# Replacements in an antibody Fv against an aryl-sulfate sulfotransferase

The target was an aryl-sulfate sulfotransferase from Alphaproteobacteria.

Target sequence: MIRKHSASLHGHRTSFSLEDEFWAELKAIATARAVPLAALISEIDDNRAPESNLSSALRIHVLSWLKNRS

Starting antibody: VH: QVQLVQSGAEVKKPGASVKVSCKASGYTFTDYQIHWVRQAPGQGLEWMGWIYPRLGTTNYAQKVQGRVTMTADTSTSTAYMDLRSLRSDDTAVYYCARFDADYGLDVWGQGTTVTVSS VL: DIVMTQTPLSLSVTPGQPASISCKSSQSLVLNNVDYFLYWYLQKPGQPPQLLIYEASNRFSGVPDRFSGSGSGTDFTLKISRVEAEDVGIYYCMQLLQGRVTFGQGTKVEIK

A model of the two together, with the target as the first chain:
């Protein structure tokens, strides 16, 4: 299921949509690193290509993290 | 109700070990880290470390590195803190707390008093 | 580890008056200009600590709006606009940078 989320990015509230499965893994990454989820999202946003949207960058980050664990 | 319930008070002699338990309920135990924080009588809070039950990974405070082992039993949703080679300055109330990546240490156990005396 | 220094260590307040507690860290607790690794806790007498403020300025669920957090860099402040009897206890700042935790020494707030 896709759900709306929001985060503070560069001083602004930003909305994005993410499937429940990706949201859960994103929070798991933040938990494993002992960092705030908001800080992880900011990190991913800051490192994404200017033309890529945030939701896509978040999904790719989750995919890369899972592939690198195994 | 998210809840952490800890084991009862312990009295130990110097050189012994203590193992404090922290039973979680009301949430998915493997989704959150458990942190351990102690407080000596009349003193402030001192962080001891965390365990992430999903991965079994840990991170320990420098002061207790080498004397502490944190474990988790996912089948009983229980975290454990084992402190060895006890000395009198280990006398404290020991707390477990849940780490939520959204909020920090948001739920705390009731505390377990450990007294180390000869 | 990051050192957290609170001032004052003790504060005696007339009921209904404001209180202000300072927390200074040995290094910046702000990343990306928006991500704050600073938390405030209250430990009431005989109780475990309870979360008041997360990420420097956000009130946790159920925390009255008389509590506010502010600051950036290495300097952070907790304010209580009108101190009530139930606010008595020890206030701690906490940092969570680099996956490790330290607390300030605590500030005891009592009613005079």
């Amino acid at each position: 299921m896709i759900r709306k989320h929001s985060a503070s990015l560069h001083g602004h509230r930003t909305s994005f949509s993410l499937e429940d499965e990706f949201w859960a893994e994103l929070k798991a990454i933040a938990t494993a690193r002992a960092v705030p989820l908001a800080a992880l999202i900011s990190e991913i946003d800051d490192n994404r290509a200017p033309e890529s949207n945030l939701s896509s960058a978040l999904r790719i980050h989750v995919l890369s993290w899972l592939k690198n664990r195994s | 109700q998210v809840q952490l319930v800890q084991s009862g008070a312990e009295v130990k002699k110097p050189g012994a070990s203590v193992k404090v338990s922290c039973k979680a309920s009301g949430y998915t135990f493997t989704d959150y880290q458990i942190h351990w924080v102690r407080q000596a009588p009349g003193q402030g809070l001192e962080w001891m470390g965390w365990i992430y039950p999903r991965l079994g990974t840990t991170n320990y405070a420098q002061k207790v590195q080498g004397r502490v082992t944190m474990t988790a039993d996912t089948s009983t949703s229980t975290a454990y803190m084992d402190l060895r080679s006890l000395r009198s300055d280990d006398t404290a109330v020991y707390y477990c707390a849940r780490f939520d990546a959204d909020y920090g240490l948001d739920v705390w156990g009731q505390g377990t008093t450990v007294t180390v005396s000869s | 580890d990051i050192v957290m220094t609170q001032t004052p260590l003790s504060l005696s307040v007339t009921p209904g008056q404001p209180a202000s507690i300072s927390c200074k860290s040995s290094q910046s607790l702000v990343l990306n200009n928006v991500d704050y690794f600073l938390y405030w806790y209250l430990q009431k007498p005989g109780q475990p600590p309870q979360l008041l403020i997360y990420e420097a300025s956000n009130r946790f669920s159920g925390v009255p709006d008389r509590f506010s957090g502010s600051g950036s860099g290495t300097d952070f402040t907790l304010k209580i606009s009108r101190v009530e009897a139930e606010d008595v206890g020890i206030y701690y700042c906490m940092q969570l940078l680099q996956g490790r935790v330290t607390f300030g020494q605590g500030t005891k707030v009592e009613i005079k």

All structures and binding effects described here came from computed models of the complex, and none was measured.

## The heavy-chain loops at the target's helix

The first candidate carried heavy-chain A101V in CDR-H3 (numbering is sequential along each chain). Ala101 had nestled against target Lys27, Ala30 and Leu37, with a backbone-to-backbone hydrogen bond to Leu37. The candidate ranked worse than the starting design. Valine kept that bond and touched target Ala30, Thr31 and Leu37, while heavy-chain Gln33 gained packing against Thr31. However, Lys27 lost both its contact with position 101 and its salt bridge to heavy-chain Asp100, and together these losses may have outweighed the gains.

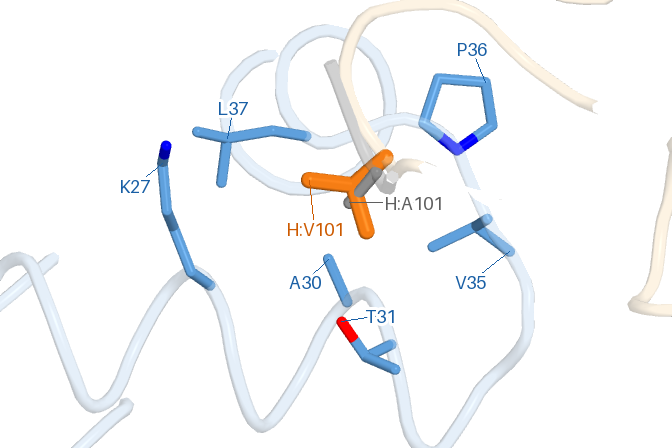
Heavy-chain A101V is shown near target Lys27, Ala30, Thr31 and Leu37, with the old side chain gray, the new one orange and target residues blue. Dashes in these pictures mark polar contacts in a single prediction; the discussion ignores those that don't recur across predictions.

Heavy-chain Y52M replaced a CDR-H2 tyrosine that lay against Thr31 and Ala32 of a target helix. The modelled interface deteriorated sharply, and no reliable pose emerged. A flexible methionine probably could not cover these small residues as the flat tyrosine had.

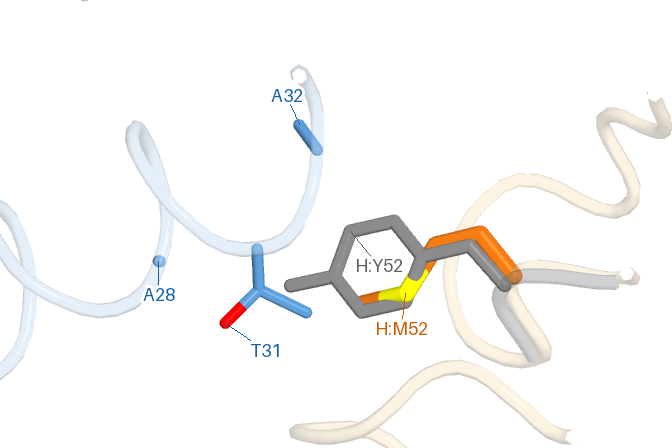
Heavy-chain Y52M is overlaid on the earlier pose beside target Ala28, Thr31 and Ala32.

The next candidate combined heavy-chain D31T in CDR-H1 with heavy-chain F99N in CDR-H3. Asp31 had only grazed target Thr31, whereas Phe99 had rested on target Ala34. This was a much poorer predicted binder than the starting design, and its placement was uncertain. Putting a polar amide beside the alanine's methyl group seemed the likelier cause, although neither replacement was tried alone.

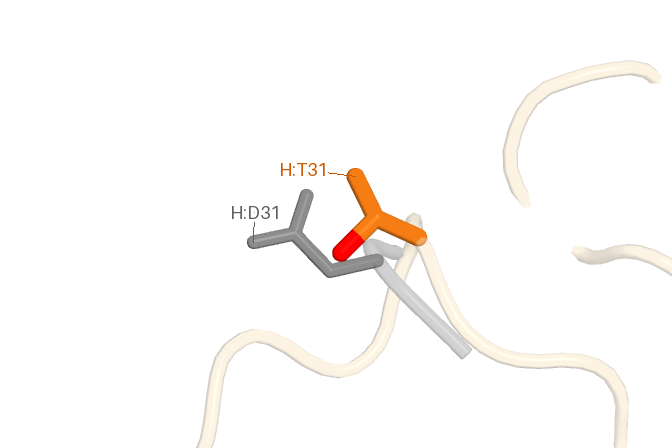
Heavy-chain D31T is overlaid on the earlier pose, with no target residue near enough to draw.

## Both chains around the target's Ala34–Pro36 loop

Heavy-chain A101Y was paired with light-chain F37Y in CDR-L1. Ala101 had sat among target Lys27, Ala30 and Leu37, and Phe37 had covered target Pro36 and Ala39. The pair was predicted to destabilize the complex greatly, leaving no dependable contacts to inspect. A large ring at position 101 may have crowded the target, while the effect of the added light-chain hydroxyl could not be separated.

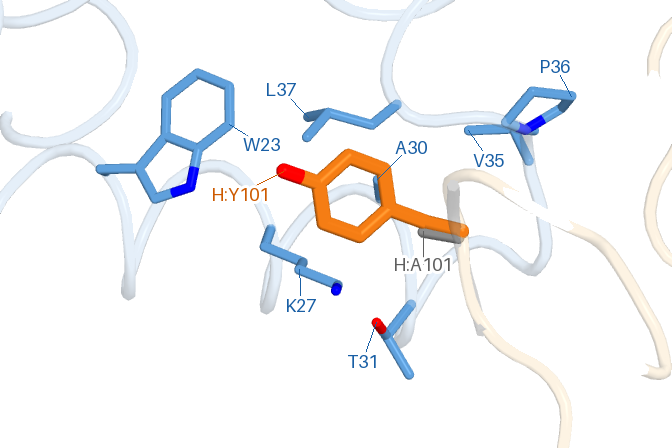
Heavy-chain A101Y is overlaid on the earlier pose among target Trp23, Lys27, Ala30 and Leu37.

Heavy-chain Q33G in CDR-H1 came with heavy-chain Y52T. Gln33 had hydrogen-bonded to the backbone of target Thr31 and touched Ala34, while Tyr52 had met target Thr31 and Ala32. The candidate ranked far worse than the starting design and could not be placed reliably. Shrinking both side chains presumably removed much of the surface that cradled the end of the helix.

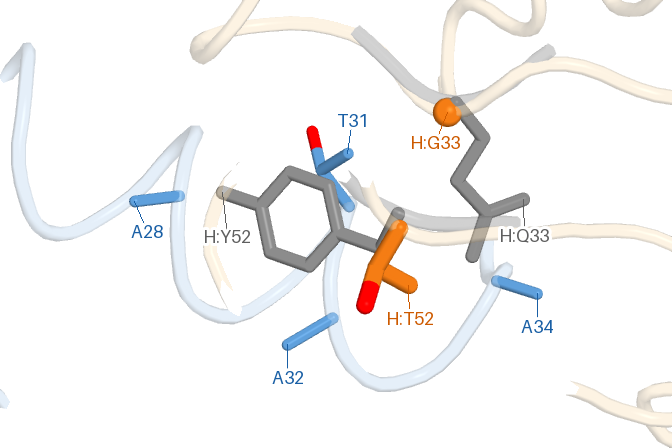
Heavy-chain Y52T and Q33G are overlaid on the earlier pose near target Thr31, Ala32 and Ala34.

Light-chain V34Y and F37M both fell in CDR-L1. Val34 had brushed target Ser8, His10, Gly11 and Ser42, and Phe37 had lain on target Pro36 and Ala39. The result was a poorer predicted binder, with an uncertain pose. Aromatic rings pack well against proline, so losing the phenylalanine may have mattered, but so may the extra bulk at position 34.

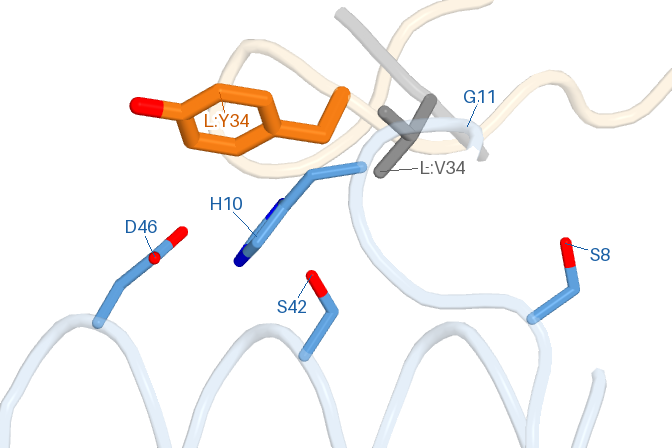
Light-chain V34Y is shown with target Ser8, His10, Gly11, Ser42 and Asp46.

Another candidate joined heavy-chain L55M in CDR-H2 to light-chain F37R. Leu55 had made only marginal contact with target Ala32, whereas Phe37 had packed against target Pro36 and Ala39. Together they were predicted to diminish binding severely, and no trustworthy pose remained. A charged arginine was plausibly ill suited to that nonpolar patch, though the methionine could have contributed.

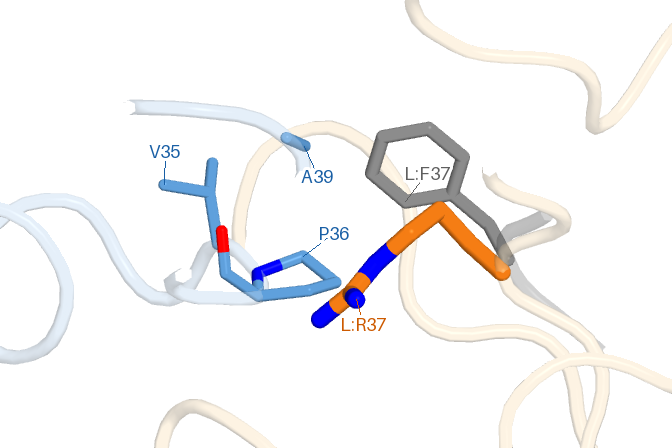
Light-chain F37R is overlaid on the earlier pose beside target Val35, Pro36 and Ala39.

Heavy-chain Y52F removed just the hydroxyl from the ring lying against target Thr31 and Ala32. It ranked far worse than the starting design and gave no settled pose. An aromatic ring alone therefore seemed insufficient. The contacts did not explain why, since they included no hydrogen bond from that hydroxyl to the target.

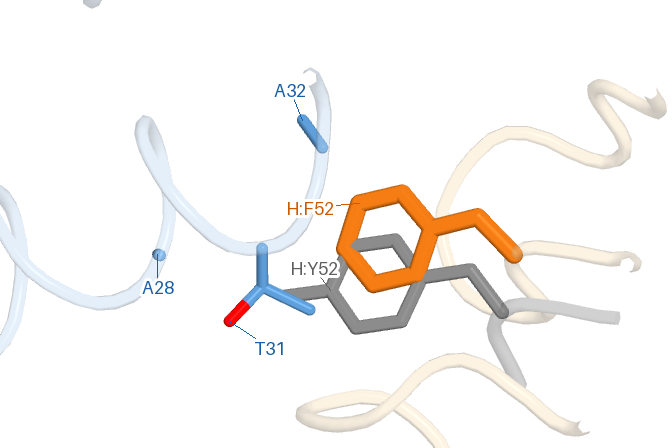
Heavy-chain Y52F is shown beside target Ala28, Thr31 and Ala32.

Heavy-chain A101Y was then tried alone, at the alanine that touched target Lys27, Ala30 and Leu37. The modelled interface deteriorated greatly, with no reliable placement. This replacement was thus enough to cause a large loss without light-chain F37Y. Tyrosine was probably too big for a site where the two backbones came within hydrogen-bonding distance.

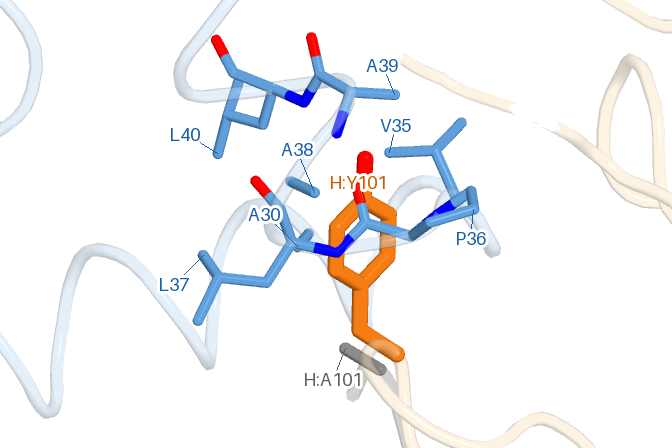
Heavy-chain A101Y is overlaid on the earlier pose near target Ala30, Val35, Pro36 and Leu37.

Light-chain F37L was combined with light-chain L96R in CDR-L3. Phe37 had covered target Pro36 and Ala39, and Leu96 had skimmed target Ala34 and Pro36. This candidate was a far poorer predicted binder, and its pose was unresolved. Either losing the ring or bringing a charge toward the nonpolar loop could have been responsible. The starting antibody remained the best design so far.

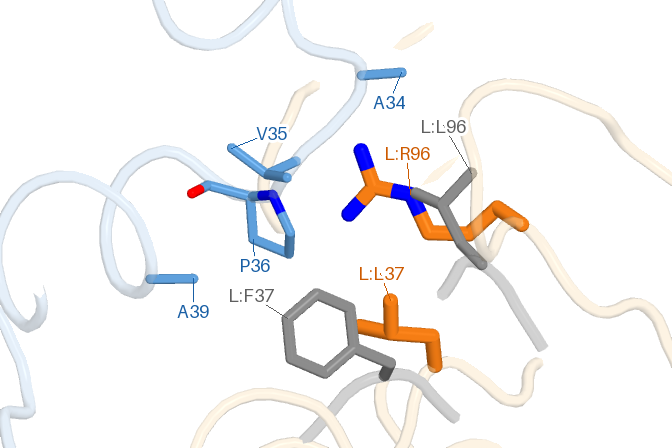
Light-chain F37L and L96R are shown with target Ala34, Val35, Pro36 and Ala39.

Heavy-chain Q33L replaced the glutamine that hydrogen-bonded to the backbone of target Thr31 and touched Ala34. The modelled interface improved greatly, and this became the best design so far. Leucine gave up the hydrogen bond but packed against both residues. Nearby, heavy-chain Phe99 gained contact with target Val35, and light-chain Leu96 with target Pro36. A hydrophobic side chain probably matched this patch better than an amide, which is costly to bury, and let the loop settle between the chains.

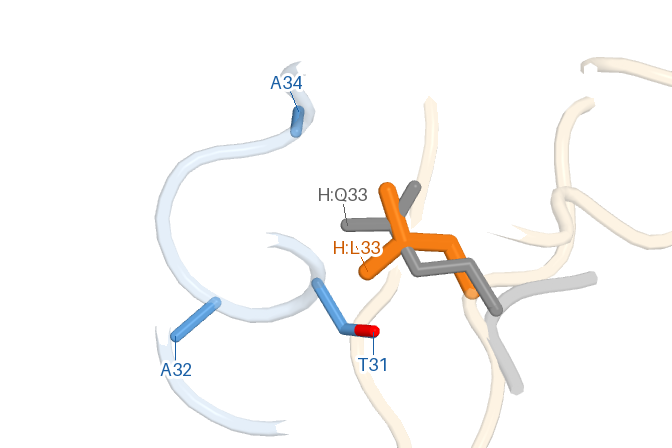
Heavy-chain Q33L is shown beside target Thr31, Ala32 and Ala34.

## The light-chain edge

With heavy-chain Q33L carried forward, the next candidate added light-chain D35I in CDR-L1. Asp35 had originally touched target Ala39 and hydrogen-bonded to Ser42, but it had no persistent contact in the best design so far. The ranking was essentially unchanged, and the replacement was not kept. Isoleucine met target Ala38 and Ala39, light-chain Asn32 gained a hydrogen bond to target Asp46, and light-chain Val34 reached target Leu9. The contacts did not reveal why these additions brought no benefit.

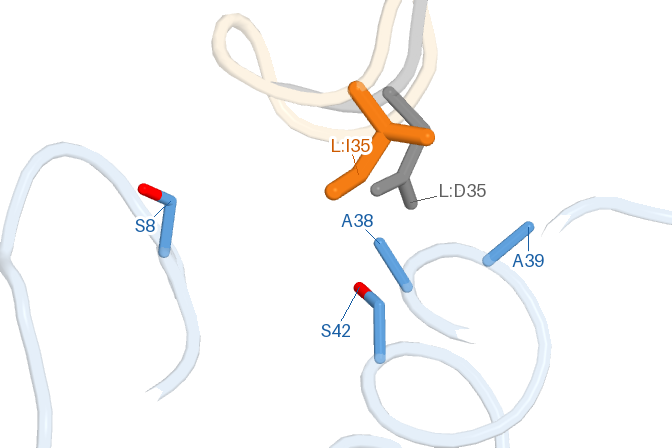
Light-chain D35I is shown with target Ser8, Ala38, Ala39 and Ser42.

Light-chain G99A added a methyl group in CDR-L3, where glycine had made faint contact with target Arg33 and Ala34. It was predicted to boost binding and joined heavy-chain Q33L in the best design so far. Alanine still only grazed the same residues. Elsewhere, light-chain Val34 gained packing against target His10 and light-chain Tyr36 a hydrogen bond to target Ser42, while heavy-chain Ala101 lost touch with target Lys27. The benefit was probably indirect, perhaps through a stiffer loop that shifted how the light chain sat.

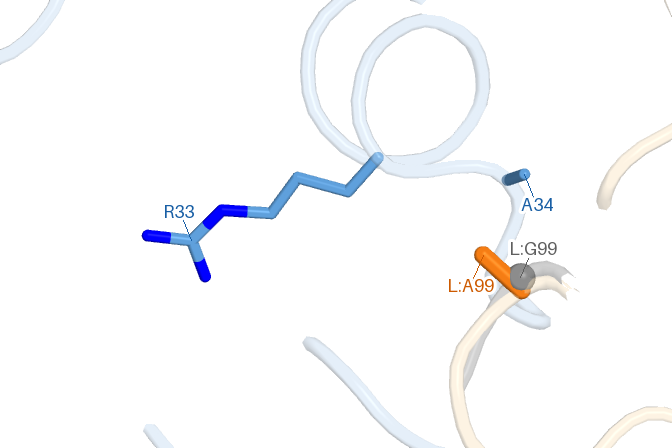
Light-chain G99A is shown near target Arg33 and Ala34.

## CDR-H3 and the target's Lys27

Heavy-chain D100F replaced a CDR-H3 aspartate that formed a salt bridge with target Lys27. Relative to the best design so far, it was predicted to destabilize the complex severely, and it was dropped. No reliable pose emerged. Losing the charge pair may have contributed, but a bulky ring could also have distorted the loop that presented heavy-chain Phe99 and Ala101.

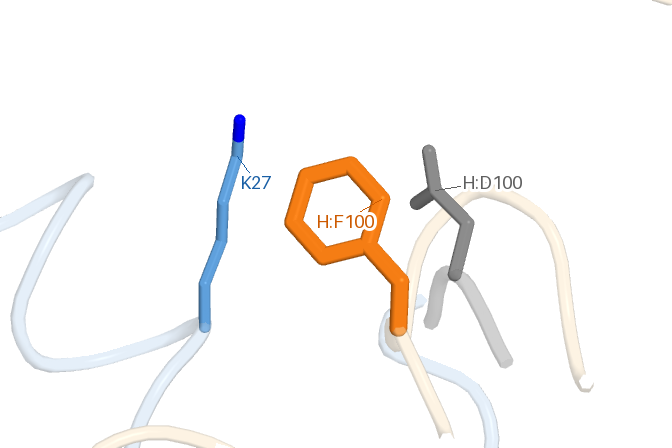
Heavy-chain D100F is shown beside target Lys27.

Heavy-chain A101V was next paired with light-chain V30L in CDR-L1. In the best design so far, Ala101 packed against target Leu37 and hydrogen-bonded to its backbone, while Val30 had no consistent target contact. The candidate ranked better, and both replacements were kept. Val101 retained the backbone bond and touched target Lys27, Ala30, Thr31 and Leu37, whereas Leu30 made no lasting contact. The salt bridge from heavy-chain Asp100 to Lys27 disappeared, as did a backbone hydrogen bond between light-chain Asn32 and target His10.

The first candidate had lost the same salt bridge, but its valine had not packed against Lys27. The replacements kept since then may have seated the loop so that valine fitted, although a contribution from V30L could not be excluded.

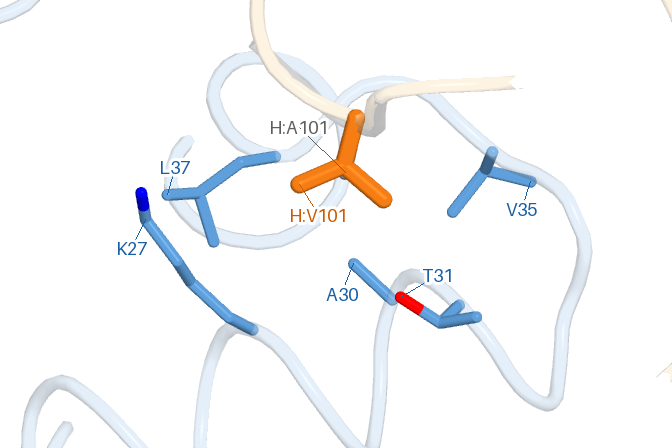
Heavy-chain A101V is shown among target Lys27, Ala30, Thr31, Val35 and Leu37.

## The whole interface

The best design overall carried heavy-chain Q33L and A101V with light-chain V30L and G99A. It ranked far better than the starting design, and its interface was predicted with confidence.

Final antibody: VH: QVQLVQSGAEVKKPGASVKVSCKASGYTFTDYLIHWVRQAPGQGLEWMGWIYPRLGTTNYAQKVQGRVTMTADTSTSTAYMDLRSLRSDDTAVYYCARFDVDYGLDVWGQGTTVTVSS VL: DIVMTQTPLSLSVTPGQPASISCKSSQSLLLNNVDYFLYWYLQKPGQPPQLLIYEASNRFSGVPDRFSGSGSGTDFTLKISRVEAEDVGIYYCMQLLQARVTFGQGTKVEIK

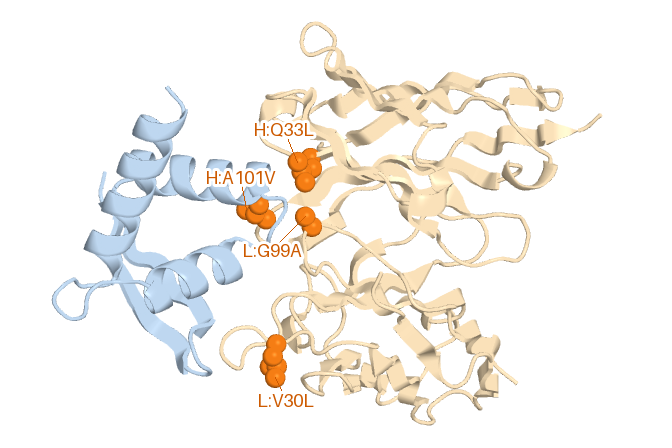
The final complex is shown with the target pale blue, the binder pale orange and the side chains that differ from the start as orange spheres.

The predictions favored a close hydrophobic fit around the target's Ala34–Pro36 loop and its flanking helices. Leucine at heavy-chain position 33 gave the largest gain, joining heavy-chain Trp50 and Phe99 at target Ala34. Heavy-chain position 52 did best with tyrosine, even compared with phenylalanine. Heavy-chain position 101 suited a small side chain that preserved the backbone bond to target Leu37, with valine favored only alongside the other retained replacements.

In the light chain, Phe37 and Leu96 covered target Pro36, and alanine was preferred to glycine at position 99. Light-chain Leu31, Asn32, Val34 and Tyr36 extended the interface toward target Ser8, His10, Ala39 and Ser42. Heavy-chain Asp102 supplied the remaining salt bridge to target Lys27.

The models disfavored aromatic bulk at heavy-chain positions 100 and 101 and every tested replacement of heavy-chain Tyr52. On the weaker evidence of paired replacements, they also favored keeping heavy-chain Phe99 and light-chain Phe37, and keeping arginine away from the target's nonpolar loop.